The binder covers a stretch of the target that runs from its N-terminal loop, across a short helix, to the face of a neighboring helix, where nonpolar side chains lie among charged ones. The target is an antitoxin Xre/MbcA/ParS-like toxin-binding domain-containing protein from Pseudoalteromonas, and the binder is a 70-residue minibinder with two helices. All structures and binding effects described here, however plausible, are computed and not measured.

Target sequence: MSNSTFQLDFLYIVTNGKLSKYSSPLEEINYVEKGVNTEVLEAISKLLKWELGLVANIIGVKKSSLLRKSTKLLNKKVSENAIEITKLSEFGLNYFGNIDNWNHWLNTPNLNFEGQPPLRVIDKIRGRELIRGVIHRLKYGYTA

Starting binder: QTVDEFLEMFRRLAEQFERKFRQLERERESRGDSEEGDEEFERELRRLEREFERRQRKIGRELFRALLSD

The predicted pose of the binder on its target:
């Protein structure tokens, strides 16, 4: 039995059921190819308690594109970033217990990030890899 | 309902699943080891998982709608 079955599924929530943690890689690729709806970014902003401007900056889209109330499909690069930020934040929430703890950790200077907050690097692929690695070490670093 | 209230609903759902899972385990143990008992456990577990996945998905869709409401 997988513990992920009954943990939060941020991807399902922010995509209104279009993706989930059970989606195949090809299903995810197809969704990204069609483009993430701007409503997904609004949902990310409200779910994570991040200002819309912060979401826009991290994902690589103009904030003005998110302030319009019209449905718009975002390009593949931005769409992929949105999906990856969502997955990372679910991973972080599962370890830190709630959104406030996740946000606190992201904003707290951290030796694993050369004294900078982890949030500083979250917009980069390698930064997200580092964040996952640090959290993974926190979870399992003394079990091996 | 706030985001935090929805997140609490997910946590309570997970706790409820754990209680029912432990109940199924106790029922399997009381039946003794057998192929028929193991198959019954697997059927009951799959049924429980589907029920709770459906409930989790319902809460998730409600949360999405709440996130986009003013």
């Amino acid at each position: 039995m997988s513990n992920s079955t009954f943990q939060l599924d941020f991807l399902y929530i922010v995509t209104n059921g279009k993706l989930s943690k059970y989606s195949s890689p090809l299903e995810e690729i197809n969704y990204v190819e069609k483009g993430v709806n701007t409503e997904v970014l609004e949902a990310i902003s409200k779910l994570l308690k991040w200002e819309l401007g912060l979401v826009a900056n991290i994902i690589g889209v103009k904030k003005s594109s998110l302030l319009r109330k019209s449905t718009k499909l975002l390009n593949k690069k931005v769409s992929e970033n949105a999906i990856e930020i969502t997955k990372l934040s679910e991973f972080g929430l599962n370890y830190f217990g709630n959104i406030d703890n996740w946000n606190h950790w992201l904003n707290t200077p951290n030796l694993n990030f050369e004294g900078q907050p982890p949030l500083r690097v979250i917009d980069k692929i390698r930064g997200r890899e580092l964040i996952r690695g640090v959290i993974h070490r926190l979870k399992y670093g003394y079990t091996a | 309902q706030t985001v935090d209230e929805f997140l609490e609903m997910f946590r309570r759902l997970a706790e409820q699943f754990e209680r029912k899972f432990r109940q199924l385990e106790r029922e399997r143990e009381s039946r003794g080891d057998s192929e028929e008992g193991d198959e019954e456990f697997e059927r009951e577990l799959r049924r429980l998982e589907r029920e709770f996945e459906r409930r989790q998905r319902k809460i998730g869709r409600e949360l999405f709608r709440a996130l986009l409401s003013d």

Binder helix 1 lays L7, F10, F17 and F21 against target M1, F6, L8 and I13. Helix 2 runs from target F6, past Y12, to A43 and its neighbors. Each variant is compared with the parent, the best design up to that point.

The first variant changes E to A at position 49, L to K at position 67 and D to L at position 70. Binder E49 rests on target F6, L67 packs against A43, K46 and L47, and D70 grazes K46. Predicted affinity falls sharply, and no reliable binding mode emerges. A lysine at 67 would put positive charge on a largely nonpolar patch beside target K46, a plausible cause, although the mutations are not separated.

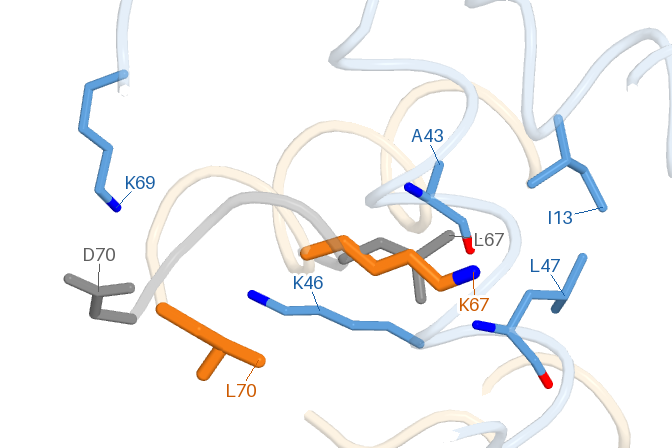
L to K at position 67 and D to L at position 70, overlaid on the parent's pose near target A43, K46 and L47, with old side chains gray, new ones orange and target residues blue. Only one of the repeated predictions is pictured each time, with dashes for its possible hydrogen bonds; the discussion ignores those that don't recur across predictions.

The next mutations are L to P at position 67 and L to Y at position 68. Together these leucines cover target E39, E42, A43, K46 and L47. The pair is predicted to be very harmful, leaving the binder's placement uncertain. Proline probably distorts the end of helix 2, whose backbone at 67 hydrogen-bonds to target K46.

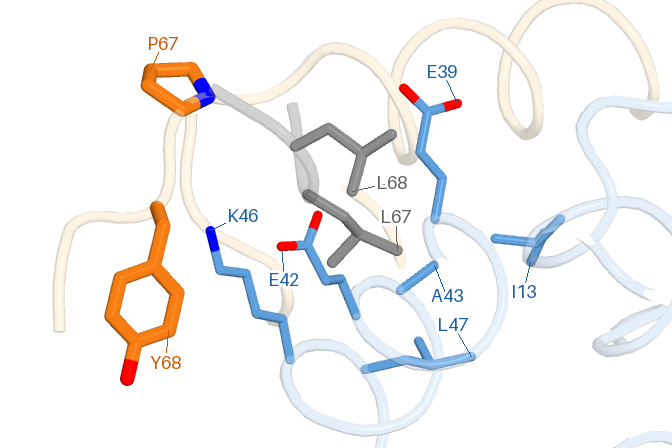
L to P at position 67 and L to Y at position 68, overlaid on the parent's pose near target E39, E42, A43 and K46.

L to Y at position 68 recurs with E to K at position 53. Binder L68 sits on target E39, E42 and A43, while E53 only brushes F6 and Y22. Predicted affinity is much lower, with no dependable pose. Tyrosine may be too bulky for this site, though the charge reversal could also contribute.

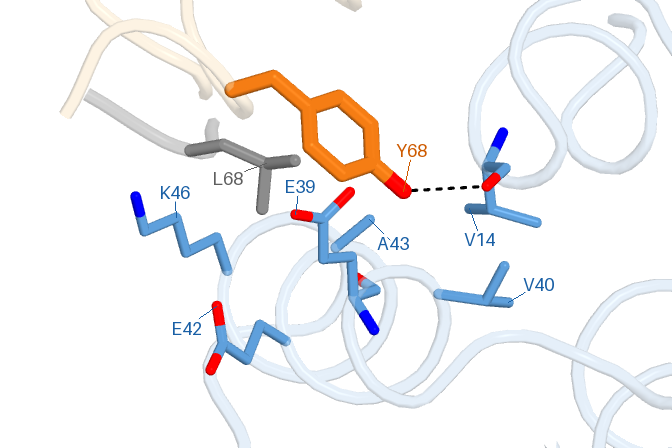
L to Y at position 68, near target E39, E42 and A43.

Helix 1 receives V to Y at position 3, D to W at position 4 and F to Y at position 10. V3 lightly touches target K46 and L47, D4 forms a salt bridge with K49, and binder F10 packs on L8 and I13. Predicted affinity falls steeply, and the complex cannot be modelled with confidence. The salt bridge is necessarily lost, and the added bulk may crowd the interface.

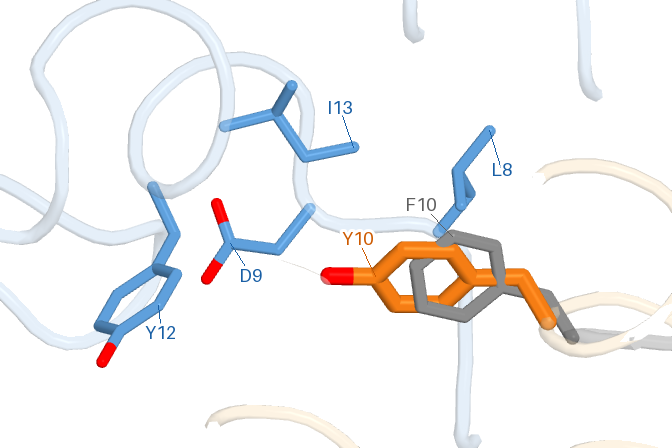
F to Y at position 10, near target L8, Y12 and I13.

Another variant combines R to A at position 57, R to K at position 61 and F to M at position 64. Both arginines lie on target Y12, with R61 also hydrogen-bonding to it, and F64 contacts I13, V14, N16 and A43. Predicted affinity is far lower, and no clear pose results. Trimming the cover over Y12 while removing the ring at 64 may leave helix 2 poorly anchored.

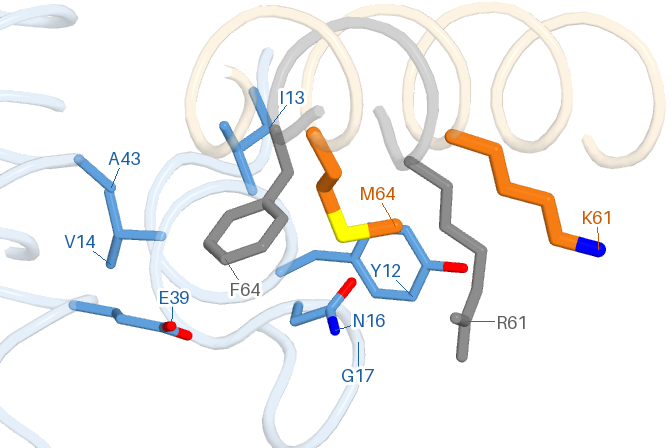
R to K at position 61 and F to M at position 64, near target Y12, I13, V14 and N16.

F to L at position 10, F to M at position 17 and L to G at position 67 alter residues that meet target L8 and I13, F6, and the A43 patch, respectively. The set is predicted to be strongly harmful, with no settled interface. Glycine offers no side chain for packing and tends to loosen helices, which makes it a likely contributor.

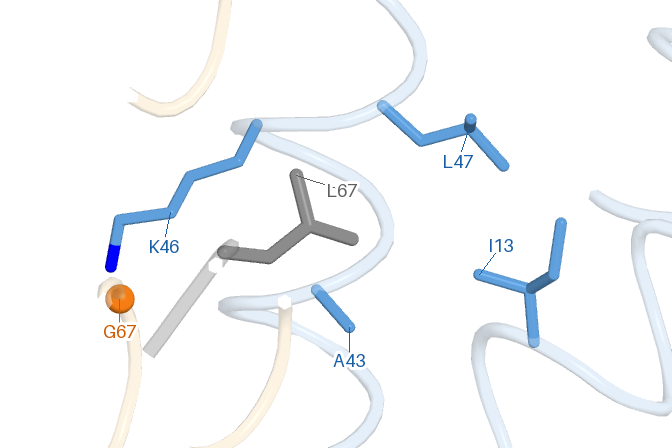
L to G at position 67, near target A43, K46 and L47.

Next come F to R at position 10, F to K at position 52 and F to S at position 64. These rings pack on target L8 and I13, on F6, and on the surface around V14, respectively. Predicted affinity falls a long way, and no convincing complex forms. Charged or small polar side chains presumably cannot replace so much nonpolar contact.

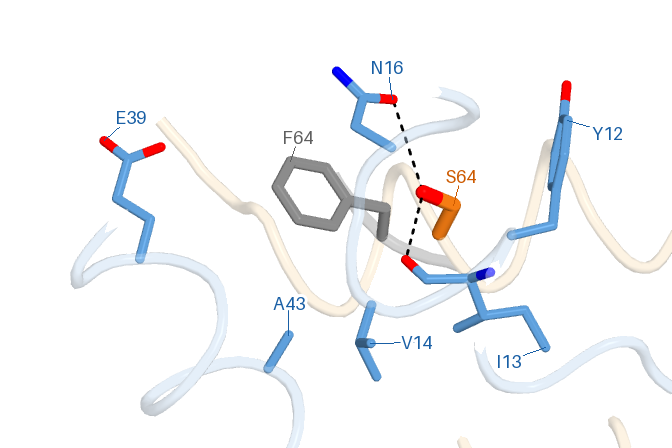
F to S at position 64, near target I13, V14, N16 and A43.

The same phenylalanines, with the same parent contacts, undergo F to P at position 10, F to Y at position 52 and F to L at position 64. Again predicted affinity is much lower and the pose is unresolved. Proline could kink helix 1, and leucine may fill the site at 64 less well than a ring.

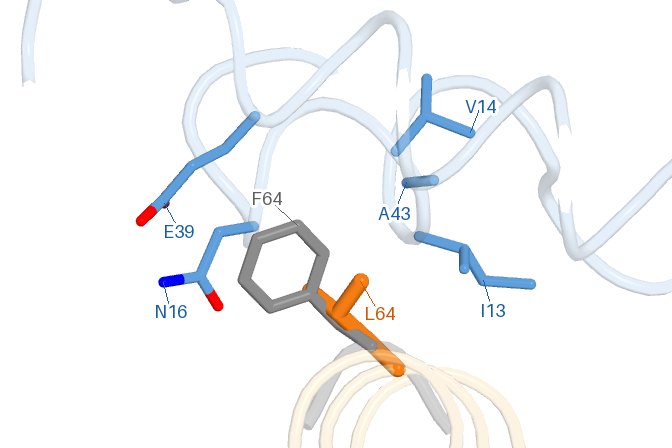
F to L at position 64, near target I13, V14 and A43.

F to L at position 10 is now paired with R to K at position 61, affecting contacts with target L8 and I13 and with Y12. The pair is predicted to be harmless but brings no clear gain, so the parent stays. L10 keeps L8 and loses I13. K61 packs on Y12 and N16, trading the hydrogen bond to Y12 for one to the N16 backbone. This tolerance suggests that the earlier losses involving these mutations owe more to the accompanying changes.

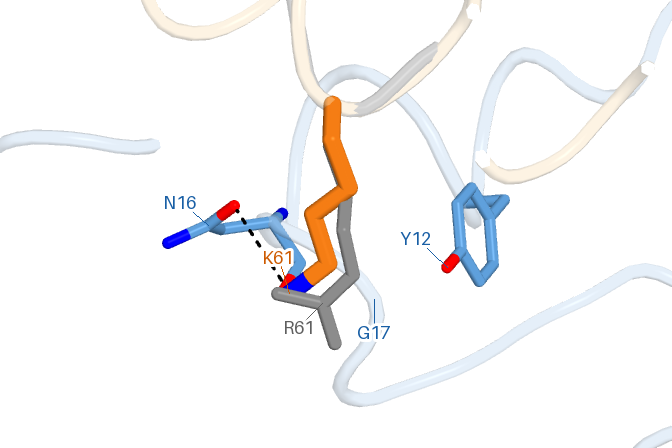
R to K at position 61, near target Y12, N16 and G17.

The following variant makes L to M at position 7, which packs on target L8, and L to F at position 67, on A43, K46 and L47. Predicted affinity falls markedly. M7 only skims L8, L47, L93 and I99. F67 retains the leucine's contacts, but binder R61, F64 and L68 lose their packing on Y12, I13 and A43, respectively. Despite new contacts near the target's N-terminus, weaker packing at 7 or a ring that displaces helix 2 could explain the loss.

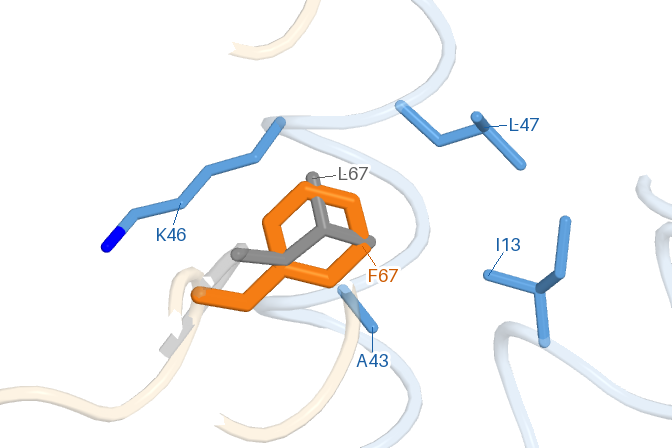
L to F at position 67, near target I13, A43, K46 and L47.

E to W at position 49 and F to Y at position 64 replace residues resting on target F6 and on I13, V14, N16 and A43. Predicted affinity is essentially unchanged, and the parent is retained. W49 packs on and hydrogen-bonds to target Y22. Y64 keeps V14 and N16 and gains a hydrogen bond to E39, but gives up I13 and A43. Gains and losses may cancel, and position 64 appears to accept another aromatic ring.

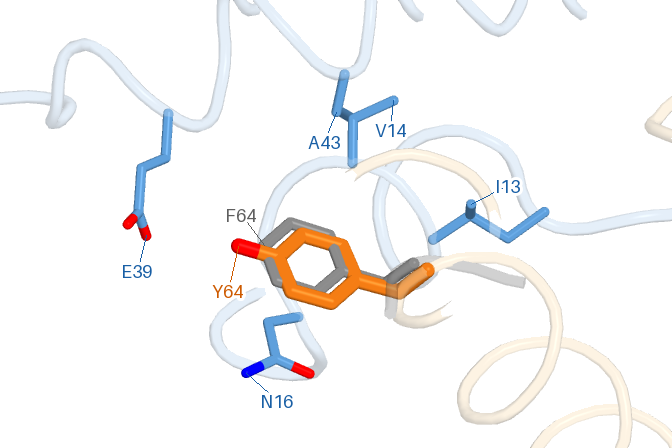
F to Y at position 64, near target V14, N16 and E39.

F to M at position 64 is then combined with L to M at position 67, where the parent spans the target from I13 and V14 to K46 and L47. Predicted affinity is far lower, without a trustworthy pose. Every variant lacking a ring at 64 has fared badly, which points to that mutation, although it is never tested alone.

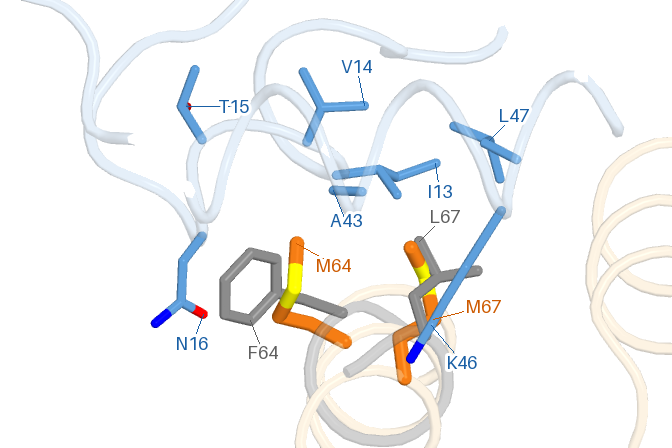
F to M at position 64 and L to M at position 67, near target I13, V14, A43 and L47.

Binder glutamates change through E to M at position 18, E to T at position 49 and E to F at position 53. E49 packs on target F6, whereas E18 just reaches M1 and E53 brushes F6 and Y22. The combination is predicted to be very harmful, and the binder's position becomes indeterminate. These modest contacts do not explain so large a loss.

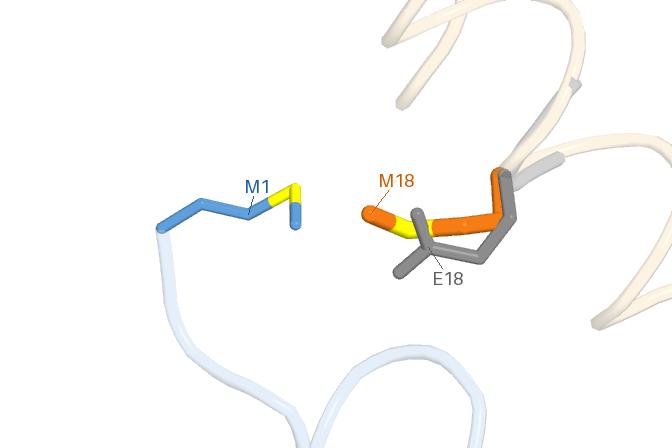
E to M at position 18, overlaid on the parent's pose near target M1.

F to K at position 21 and R to H at position 57 replace side chains that pack on target M1 and Y12, respectively. Predicted affinity rises, and this variant becomes the parent. K21 hydrogen-bonds to target S4, while H57 still packs on Y12. A polar partner may suit the exposed N-terminal loop, and histidine offers the tyrosine a compact ring, but neither mutation can be credited alone.

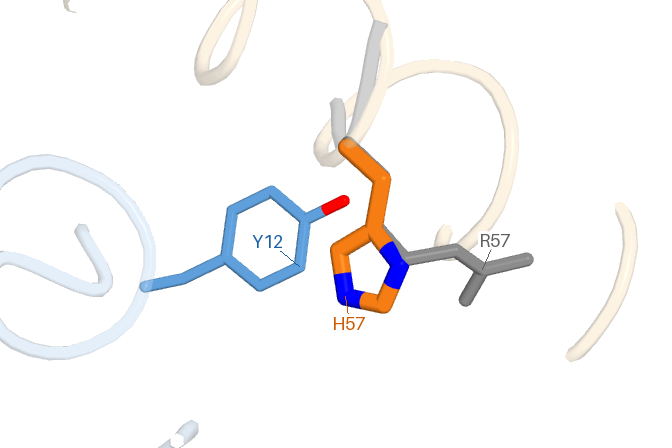
R to H at position 57, beside target Y12.

This parent receives D to Q at position 4, L to W at position 7 and H to I at position 57. D4 pairs with target K49, L7 now touches L8 and I99, and H57 lies on Y12. Predicted affinity falls heavily, and no credible pose remains. Glutamine cannot form the salt bridge, tryptophan may overfill its site, and isoleucine lacks a flat group to lay against Y12.

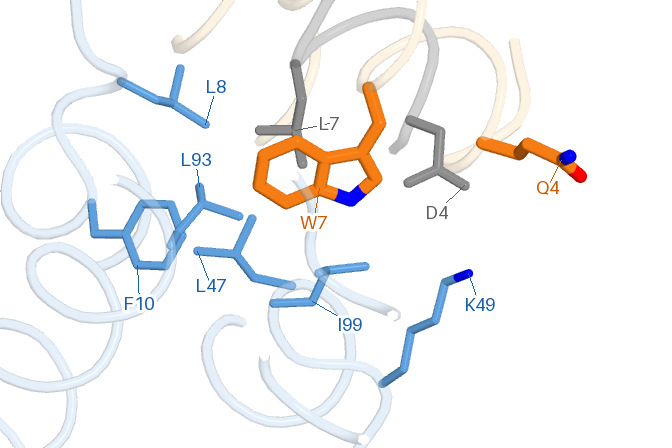
D to Q at position 4 and L to W at position 7, near target L8, L47, K49 and I99.

The same parent takes L to F at position 7, F to Y at position 41 and L to I at position 68. L7 contacts target L8 and I99, F41 has no persistent target contact, and L68 meets E39, E42 and A43. The set is predicted to be helpful and is carried forward. F7 reaches target L8, F10, L47 and I99, and binder D4 no longer sits close to the like-charged target D100. I68 keeps E39 and E42, and Y41 stays off the interface. Better filling of the nonpolar pocket by F7 is a likely, though not isolated, explanation.

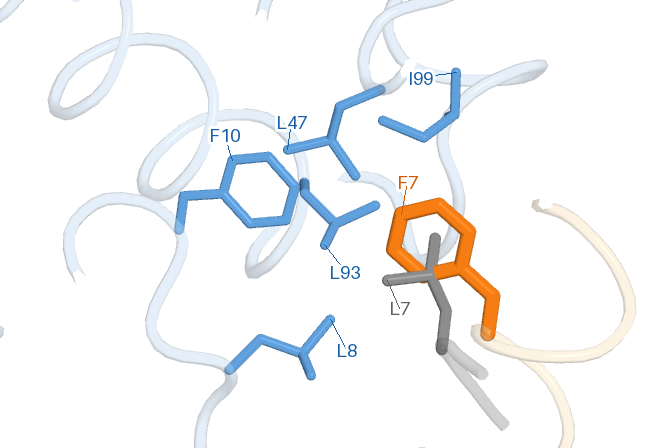
L to F at position 7, among target L8, F10, L47, L93 and I99.

Onto that design go D to I at position 38, L to F at position 45 and L to M at position 67. Neither D38 nor L45 steadily touches the target, while L67 packs on A43, K46 and L47. Predicted affinity is higher, and these mutations are kept. M67 preserves the leucine's contacts, F45 packs on target S4, and I38 remains out of contact. Binder K21 and Q56 gain hydrogen bonds to the backbone of S4 and D9, so the benefit may come from a firmer hold on the N-terminal loop. Methionine at 67 appears acceptable here, with F64 in place.

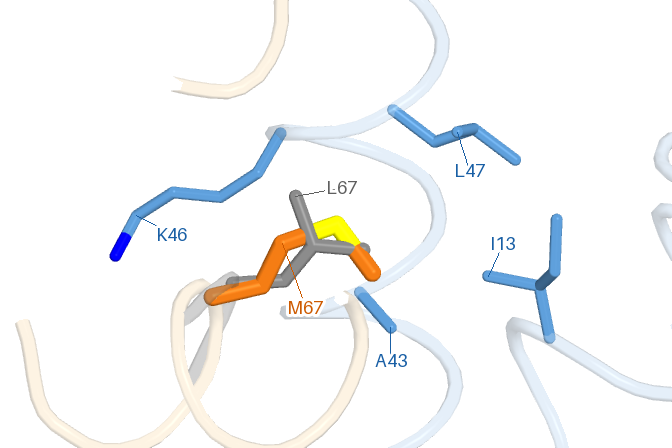
L to M at position 67, near target A43, K46 and L47.

This last variant is the best overall, with a confidently modelled interface and a predicted affinity far higher than that of the starting binder.

Final binder: QTVDEFFEMFRRLAEQFERKKRQLERERESRGDSEEGIEEYEREFRRLEREFERRQHKIGRELFRAMISD

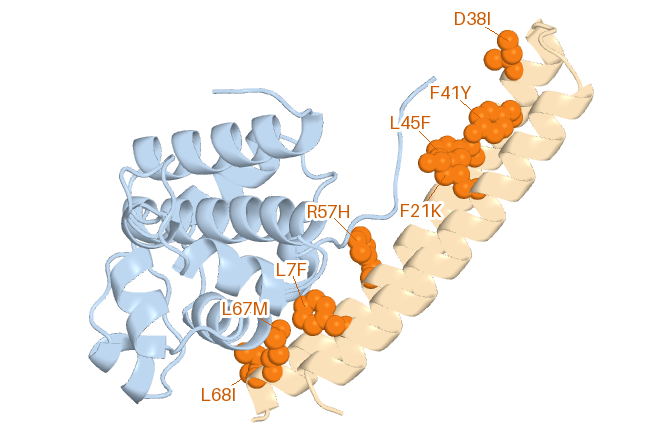
The final complex, with the target pale blue, the binder pale orange and side chains that differ from the start as orange spheres.

Against this target, the predictions favor nonpolar anchors on both helices. These are phenylalanine at binder position 7 in the pocket of target L8, F10, L47 and I99, phenylalanine or leucine at 10 on L8, an aromatic ring at 64 over V14 and N16, leucine or methionine at 67 on A43, K46 and L47, and leucine or isoleucine at 68. Binder L13, A14 and F17 cover target F6. Around these anchors, the predictions favor polar partners: aspartate at 4 for target K49, lysine at 21 for S4, glutamine at 56 for the backbone of Q7 and D9, histidine at 57 for D9 and Y12, and arginine or lysine at 61 for Y12 and N16.

They disfavor proline or glycine at the helical anchors, charge at 10 or 67, loss of the ring at 64 or the acid at 4, and large rings at 67 or 68. Methionine and tryptophan at 7 also fare poorly. Because every variant carries several mutations, these preferences are inferred from combinations.